The target is a GIY-YIG domain-containing protein: MEEGWLYIVCNKRNGTLYLGVTSHLQQRIWQHREGLIEGFSKKYGCSRLVWTQHFSNLHDARQREWQMKKWKRAWKIELIEKDNPGWRDLWDDLNR

The starting antibody Fv, with its heavy chain (HC) and light chain (LC) each numbered sequentially: VH: QVQLQESGPGLVKPSQTLSLTCSFSGFSLSTIGMGVGWIRQPSGKGLEWLAYIGYNDAKDYNPSLKSRLTISKDTSKNQVSLKITSVTAADTAVYFCARRRNDYYDYWGQGTLVTVSS VL: DIQMTQSTSSLSASVGDRVTITCRASQRINGNLAWYQQKPGKAVKLLIYYASSLQSGVPSRFSGSGSGTDYTLTISSLQQEDFATYFCQQGVGVPYTFGQGTKLEIK

Folding the sequences together gives this model.
Amino acid sequence: MEEGWLYIVCNKRNGTLYLGVTSHLQQRIWQHREGLIEGFSKKYGCSRLVWTQHFSNLHDARQREWQMKKWKRAWKIELIEKDNPGWRDLWDDLNR
Amino acid sequence: QVQLQESGPGLVKPSQTLSLTCSFSGFSLSTIGMGVGWIRQPSGKGLEWLAYIGYNDAKDYNPSLKSRLTISKDTSKNQVSLKITSVTAADTAVYFCARRRNDYYDYWGQGTLVTVSS
Amino acid sequence: DIQMTQSTSSLSASVGDRVTITCRASQRINGNLAWYQQKPGKAVKLLIYYASSLQSGVPSRFSGSGSGTDYTLTISSLQQEDFATYFCQQGVGVPYTFGQGTKLEIK
Repeated sequence: MEEGWLYIVCNKRNGTLYLGVTSHLQQRIWQHREGLIEGFSKKYGCSRLVWTQHFSNLHDARQREWQMKKWKRAWKIELIEKDNPGWRDLWDDLNR
Repeated sequence: QVQLQESGPGLVKPSQTLSLTCSFSGFSLSTIGMGVGWIRQPSGKGLEWLAYIGYNDAKDYNPSLKSRLTISKDTSKNQVSLKITSVTAADTAVYFCARRRNDYYDYWGQGTLVTVSS
Repeated sequence: DIQMTQSTSSLSASVGDRVTITCRASQRINGNLAWYQQKPGKAVKLLIYYASSLQSGVPSRFSGSGSGTDYTLTISSLQQEDFATYFCQQGVGVPYTFGQGTKLEIK
């Protein structure tokens, strides 16, 4: 069973949010930071990792992503701020 | 193979400070999203969440107990500690530590019984 | 605080039965619910997270469902090792709260 990560990148505190899923979190966030992923996140400069969640099964991560894309923005903000009230870029934590 | 083990005093007198240690292996508190929490269960009763400390040193406490609780970690020793001040008989319980991942506790220790008795 | 209610405290069943255990939250929790198994003298085990996601190493006879405030844990064909107490937990916010538990006993 391939594991997965669900994540949120943003362009600034309370800014534009992009929700994504990957089987390799560090590489995917590096790609965002380098502007290598075409679409919404690149258009709005979403490269700061502010939240992530591990899943034992990539399929479950994709199902959760689909659910959360329907959430109100306020709910996503509450989720981020639960563990990251300062909206710190978590990139350095990935590289330890 | 993730493992957690609680250690504590077994017996504590009222008004003293209860100190608990969680020793764990198979993961590091330096890993993003990792954390350790404490949950207790009085005899014949349900589970009560006490506190959490995360990889980023974020801490949360049960508001009903916050003034009496202190959680800390030693990442190099793979240990998390909980102190509960001014204990009473109501603090008698089995105390568990558990790894928090994604707001859930995916691996638990076996628990350690602490009895508060005069 | 979000209260988690398991209306059934004890349930009797036989090996091979399909068993359903329910949990209700006092407010909407958007699928942020976990199920745990507790046996005397053993470490508590996480079974289900996010209402329906199976934890690694948990047998596929366990499944979870529900949304909003109402959630269920189902064991499709009960095994001898499944006799235990089952707790739900909301993962929305502090304090994290648990249901009172449902003890599953052999009939």

All the structures and binding changes here come from computation, not from measurement.

The predicted change in binding for LC Leu54Phe is essentially none. This CDR-L2 leucine only grazes target Asp60, and the phenylalanine does little more, brushing target Ser56 as well. Elsewhere, LC Val92 picks up packing against target Trp75. Position 54 seems too peripheral for a larger hydrophobic group to bury much surface, so the starting design remains the template, meaning the best design so far and the one the next mutation is made on.

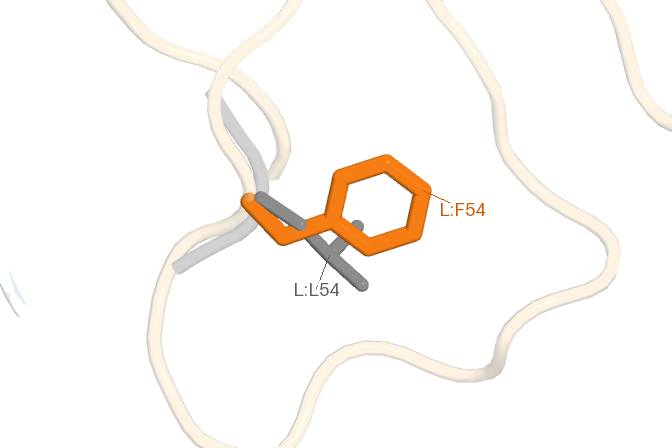
LC Leu54Phe is shown with the old side chain in gray and the new one in orange; target residues are blue in the close-ups, but none is near enough to appear here. The close-ups each come from a single predicted structure, whose polar contacts are dashed; some don't hold up in repeat predictions, and the text doesn't count them.

Next is the HC Asp60Asn variant, whose modelled binding is stronger than the template's. The CDR-H2 aspartate has no lasting contact with the target, and the asparagine just reaches target Lys82. Around it, HC Ala58 now packs against target Asp83, and HC Asp103 no longer sits close to that same negative residue. Removing a negative charge may let the loop settle more comfortably near target Asp83, since the direct contact looks too light to explain the gain. HC Asn60 goes into the template.

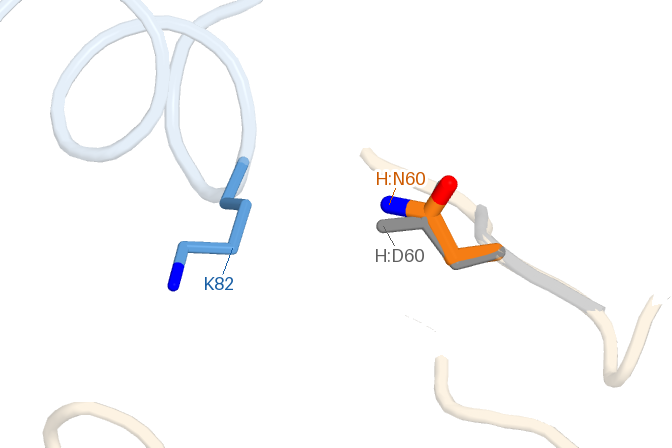
HC Asp60Asn is shown with target Lys82, the old binder overlaid on the new pose.

Incorporating HC Asn56Gln is predicted to leave affinity about where it is. In the template, this CDR-H2 asparagine hydrogen bonds to target Asn84 and Arg88 and rests against the arginine. Glutamine, one methylene longer, keeps both interactions with Arg88 but drops the bond to Asn84, which suggests that bond is worth little. The template keeps asparagine.

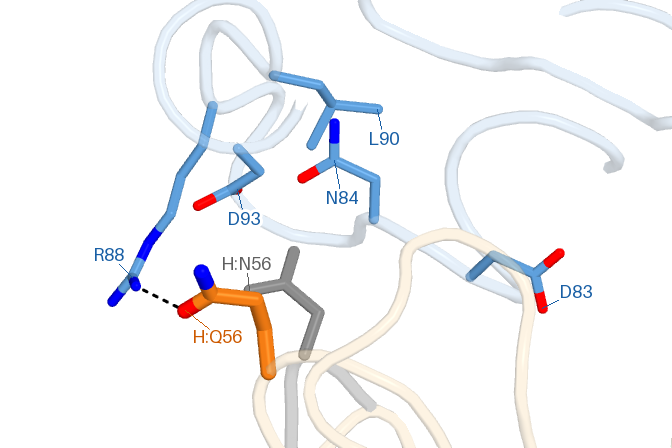
HC Asn56Gln is shown among target Asp83, Asn84, Arg88, Leu90 and Asp93.

For HC Asp103Tyr, the computed change in binding is a large decrease. The CDR-H3 aspartate forms a salt bridge with target Lys82, whereas the tyrosine variant cannot be placed reliably on the target, so there are no new contacts to interpret. Trading a compact charge partner for a bulky neutral ring plausibly undermines this binding mode.

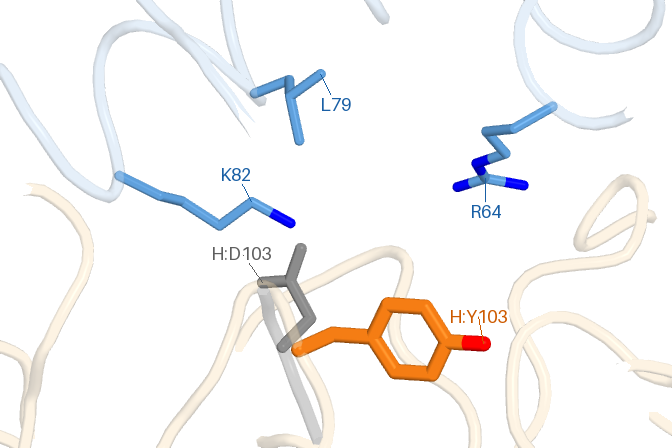
HC Asp103Tyr is overlaid on the template's pose, with target Arg64, Leu79 and Lys82.

The HC Asp103Pro variant is predicted to bind far more weakly than the template. Again no dependable pose emerges. Proline cannot pair with target Lys82, and it also restricts the backbone and removes an amide hydrogen, so a distorted CDR-H3 could add to the cost of the missing salt bridge.

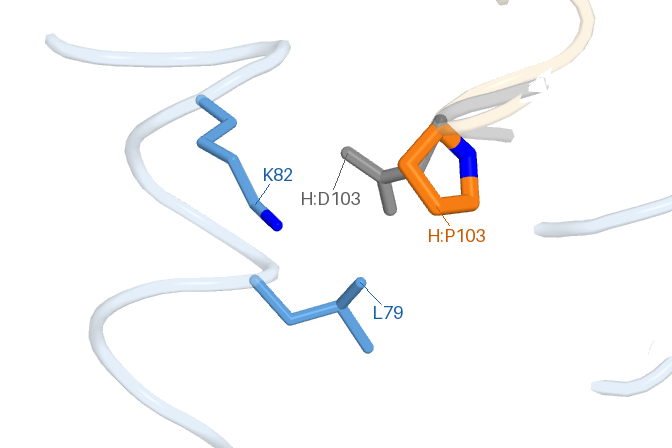
HC Asp103Pro is overlaid on the template's pose, with target Leu79 and Lys82.

Putting in HC Asp103Trp is expected to make little difference to affinity. The salt bridge to target Lys82 disappears, but the antibody adopts a different pose, in which the tryptophan lightly touches target His24. That marginal contact doesn't explain the outcome. I would read this as an alternative modelled arrangement, which says little about whether tryptophan fits the original site. The template keeps aspartate.

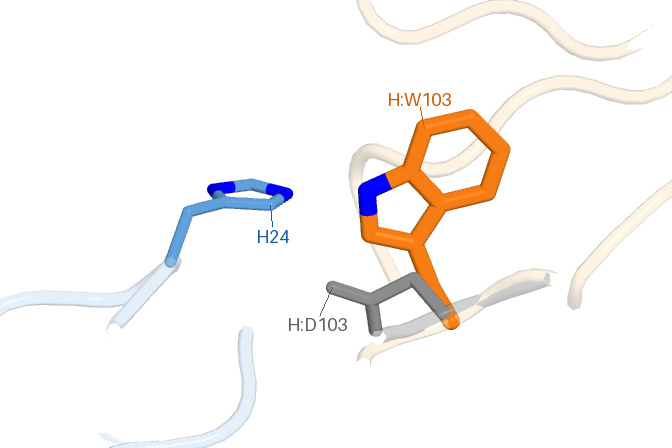
HC Asp103Trp is shown with target His24, the old binder overlaid on the new pose.

The predicted effect of HC Arg101His on binding is negligible. In the template, this CDR-H3 arginine only skims target His54, while the histidine packs against it. Two imidazole rings can sit well together, but the closer contact brings no evident advantage here, and arginine stays.

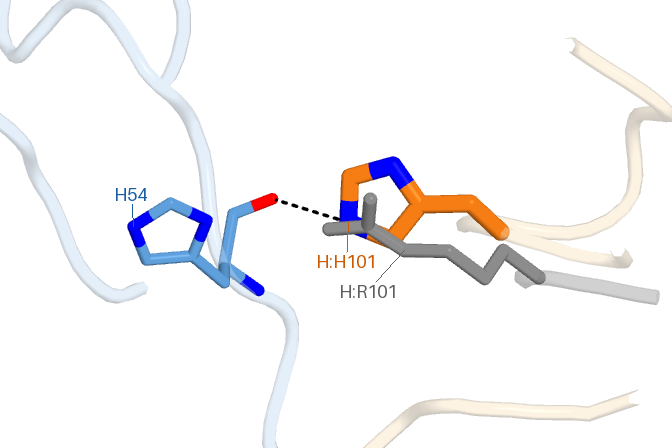
HC Arg101His is shown beside target His54.

With the HC Asn56Glu variant, modelled binding is on par with the template's. Glutamate still packs against target Arg88 and exchanges asparagine's hydrogen bonds to target Asn84 and Arg88 for a salt bridge with the arginine. Meanwhile, HC Ile32 loses its packing against target Leu94. The new charge pair may just offset those losses and the cost of desolvating a carboxylate, and the mutation is not kept.

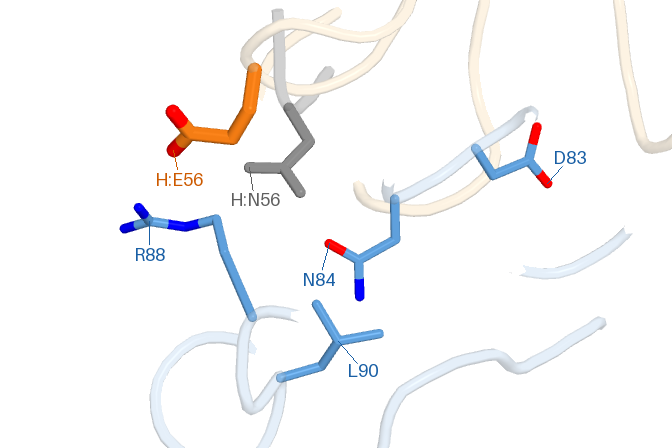
HC Asn56Glu is shown with target Asp83, Asn84, Arg88 and Leu90.

Incorporating LC Tyr50Trp is predicted to reduce affinity. The CDR-L2 tyrosine lies against target Gln53, Phe55 and Arg64 and hydrogen bonds to Gln53. Tryptophan keeps the same packing partners without the hydrogen bond, although HC Asn102 gains one to target Gln53. The cause could be the lost bond or a poorer fit of the larger ring, and this variant alone cannot separate the two.

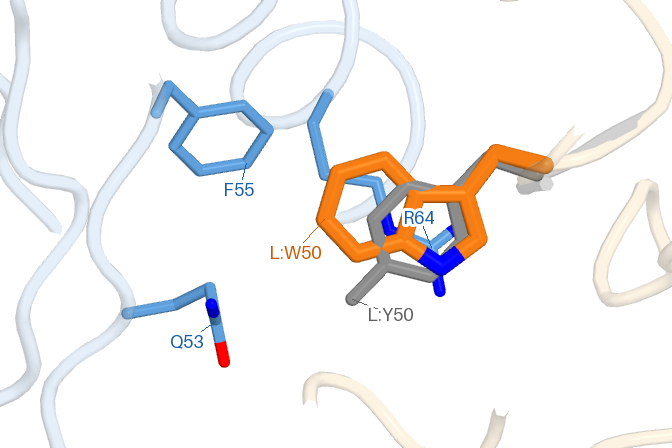
LC Tyr50Trp is shown against target Gln53, Phe55 and Arg64.

For HC Asp103Arg, computed binding drops steeply. The aspartate that pairs with target Lys82 becomes a long, positive side chain, and no trustworthy pose results. Repulsion from the lysine is a reasonable guess, but neutral tyrosine and proline fare badly too. The broader inference is that the original pose depends on this aspartate, since even tryptophan holds level only in a different pose.

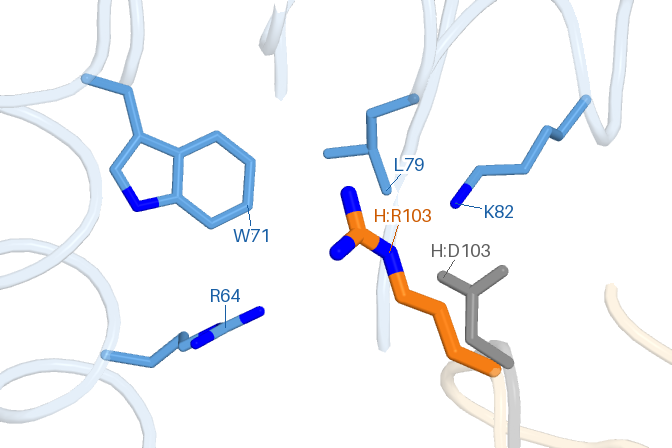
HC Asp103Arg is overlaid on the template's pose, with target Arg64, Trp71, Leu79 and Lys82.

The LC Val92Phe variant has stronger predicted binding than the template. This CDR-L3 valine packs against target Trp75 and hydrogen bonds through its backbone to target Lys82. Phenylalanine keeps the backbone bond but not the packing, and the new contacts all appear elsewhere: HC Tyr52 against target Asp83, LC Asn30 against target Trp71, and LC Val94 against target Lys82. The ring therefore seems to act indirectly, perhaps by adjusting how the surrounding loops sit. LC Phe92 joins HC Asn60 in the template.

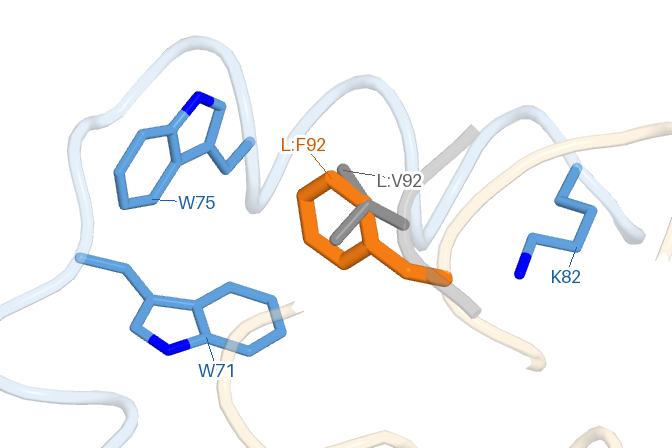
LC Val92Phe is shown with target Trp71, Trp75 and Lys82.

Introducing LC Tyr50Phe is not expected to alter affinity appreciably. Removing the hydroxyl removes the hydrogen bond to target Gln53, while the ring still packs against target Gln53, Phe55 and Arg64. The bond thus looks dispensable, which points to size or shape as tryptophan's likelier problem at this position. The template keeps tyrosine.

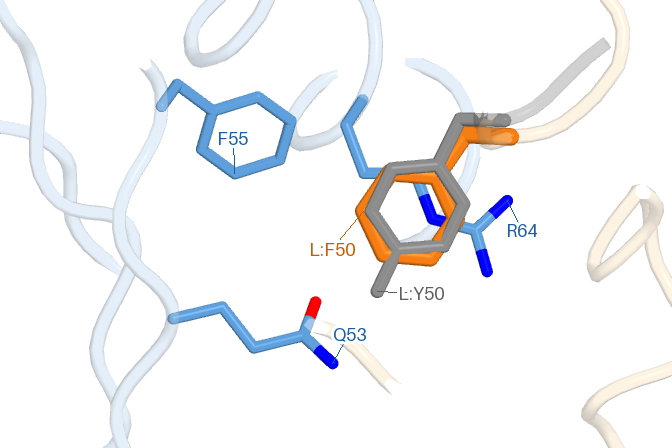
LC Tyr50Phe is shown against target Gln53, Phe55 and Arg64.

The modelled change in binding for HC Arg100Leu is a decrease. The CDR-H3 arginine makes a salt bridge with target Asp83, whereas the shorter, uncharged leucine finds no consistent partner. Two other contacts of the current template also go: the hydrogen bond from HC Asn60 to the backbone of target Lys82, and the packing of LC Val94 against that lysine. The salt bridge probably helps hold this whole patch together, and arginine stays.

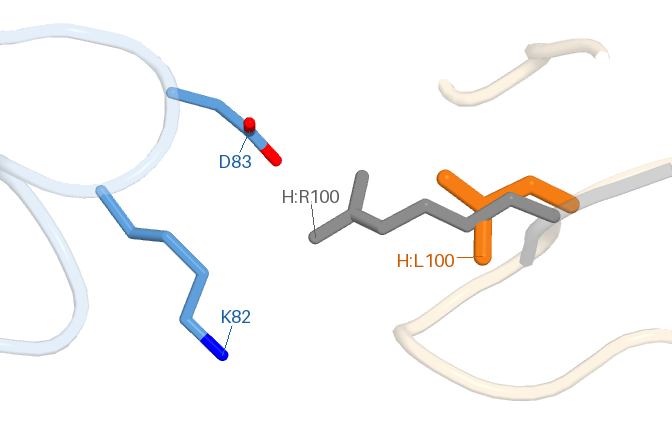
HC Arg100Leu is shown with target Lys82 and Asp83.

For the LC Gly31Asp variant, computed binding is about level with the template's. The CDR-L1 glycine is at the edge of contact with target Arg64, and aspartate makes only glancing contact with target Arg64 and Gln67. An acid near an arginine looks attractive on paper, but no salt bridge forms, which may be why nothing is gained. Glycine is retained.

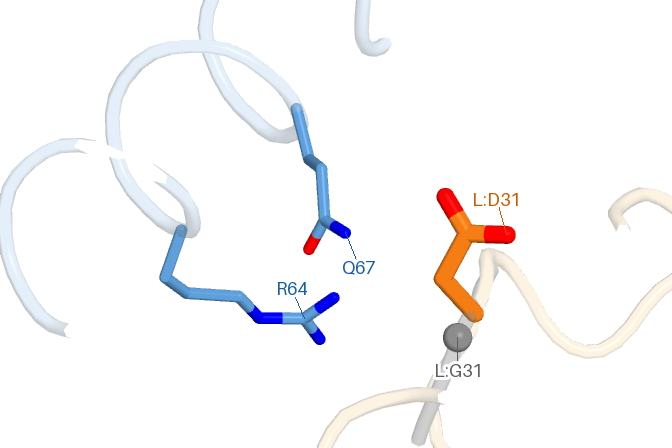
LC Gly31Asp is shown near target Arg64 and Gln67.

Incorporating HC Ala58Val is predicted to boost affinity. The CDR-H2 alanine packs against target Asp83, and valine keeps that contact while extending to target Pro85. HC Tyr52 loses its packing against target Asp83, apparently an affordable price. A small branched hydrocarbon suits the nonpolar ring of a proline, so extra buried surface is the likely benefit. HC Val58 is carried forward.

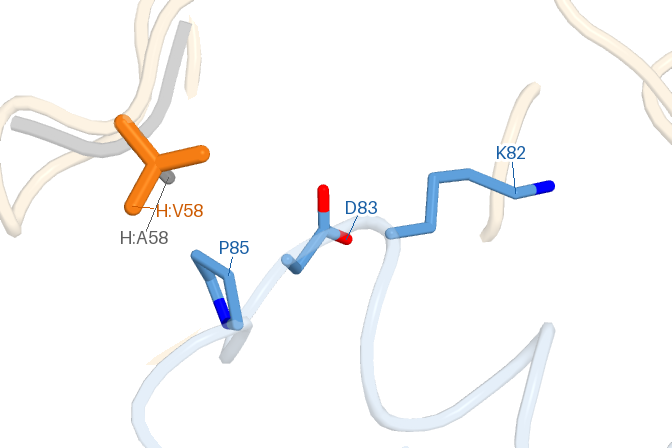
HC Ala58Val is shown with target Lys82, Asp83 and Pro85.

HC Ser30Tyr gives no real change in predicted binding. Serine and tyrosine at this CDR-H1 position both merely brush target Arg96, and the variant loses the hydrogen bond from HC Asn60 to the backbone of target Lys82. Tyrosine can stack with arginine, but it does not appear to do so here, so the template is unchanged.

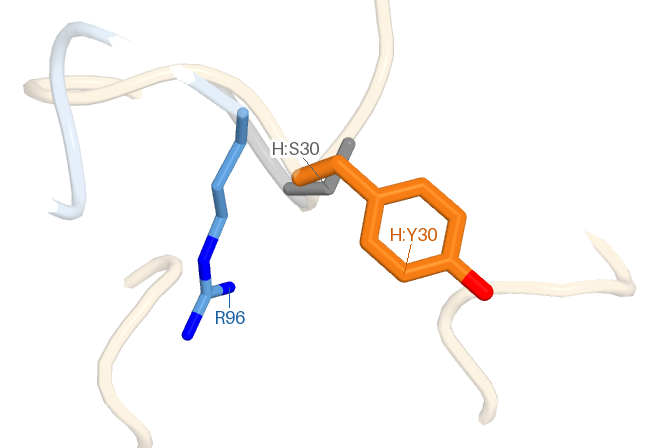
HC Ser30Tyr is shown beside target Arg96.

The best design overall is HC Asp60Asn/HC Ala58Val/LC Val92Phe. It is predicted to bind far better than the starting antibody, with moderate confidence in the modelled interface.

Its sequence is: VH: QVQLQESGPGLVKPSQTLSLTCSFSGFSLSTIGMGVGWIRQPSGKGLEWLAYIGYNDVKNYNPSLKSRLTISKDTSKNQVSLKITSVTAADTAVYFCARRRNDYYDYWGQGTLVTVSS VL: DIQMTQSTSSLSASVGDRVTITCRASQRINGNLAWYQQKPGKAVKLLIYYASSLQSGVPSRFSGSGSGTDYTLTISSLQQEDFATYFCQQGFGVPYTFGQGTKLEIK

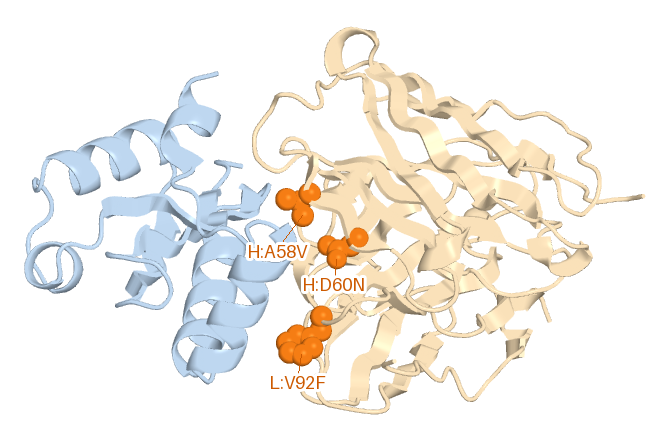
The whole final complex is shown with the target in pale blue, the binder in pale orange, and the side chains of HC Asp60Asn/HC Ala58Val/LC Val92Phe as orange spheres.

If you are designing against this target, the predictions favor building around its adjacent Lys82 and Asp83, with an opposite charge for each: aspartate at HC 103 and arginine at HC 100. HC Asp103 keeps its salt bridge in the final model even though it again lies near target Asp83. The backbones of LC Gly91 and Phe92 and the neutral HC Asn60 add hydrogen bonds to target Lys82, while HC Tyr52 and Asn56 bond to target Asp83. Around this center, the preferred choices are an amide over an acid at HC 60, a small branched hydrophobe at HC 58 to reach target Pro85, and phenylalanine over valine at LC 92.

On the target's Gln53, Phe55 and Arg64 patch, the models favor a single aromatic ring at LC 50, with or without a hydroxyl. HC Arg101 and Asn102 and LC Tyr49 line the same target strand. HC Ile32 supplies hydrophobic packing against target Thr52, Leu90, Asp93 and Leu94, HC Tyr55 engages target Asp93, and LC Asn30 lies against target Trp71 and Trp75, though no variant tests those three binder positions.

The predictions argue against giving up either CDR-H3 salt bridge or enlarging LC 50 to tryptophan. They show no reward for the swaps tried at HC 56 and HC 101, or for the bulk or charge added at the fringe positions HC 30, LC 31 and LC 54.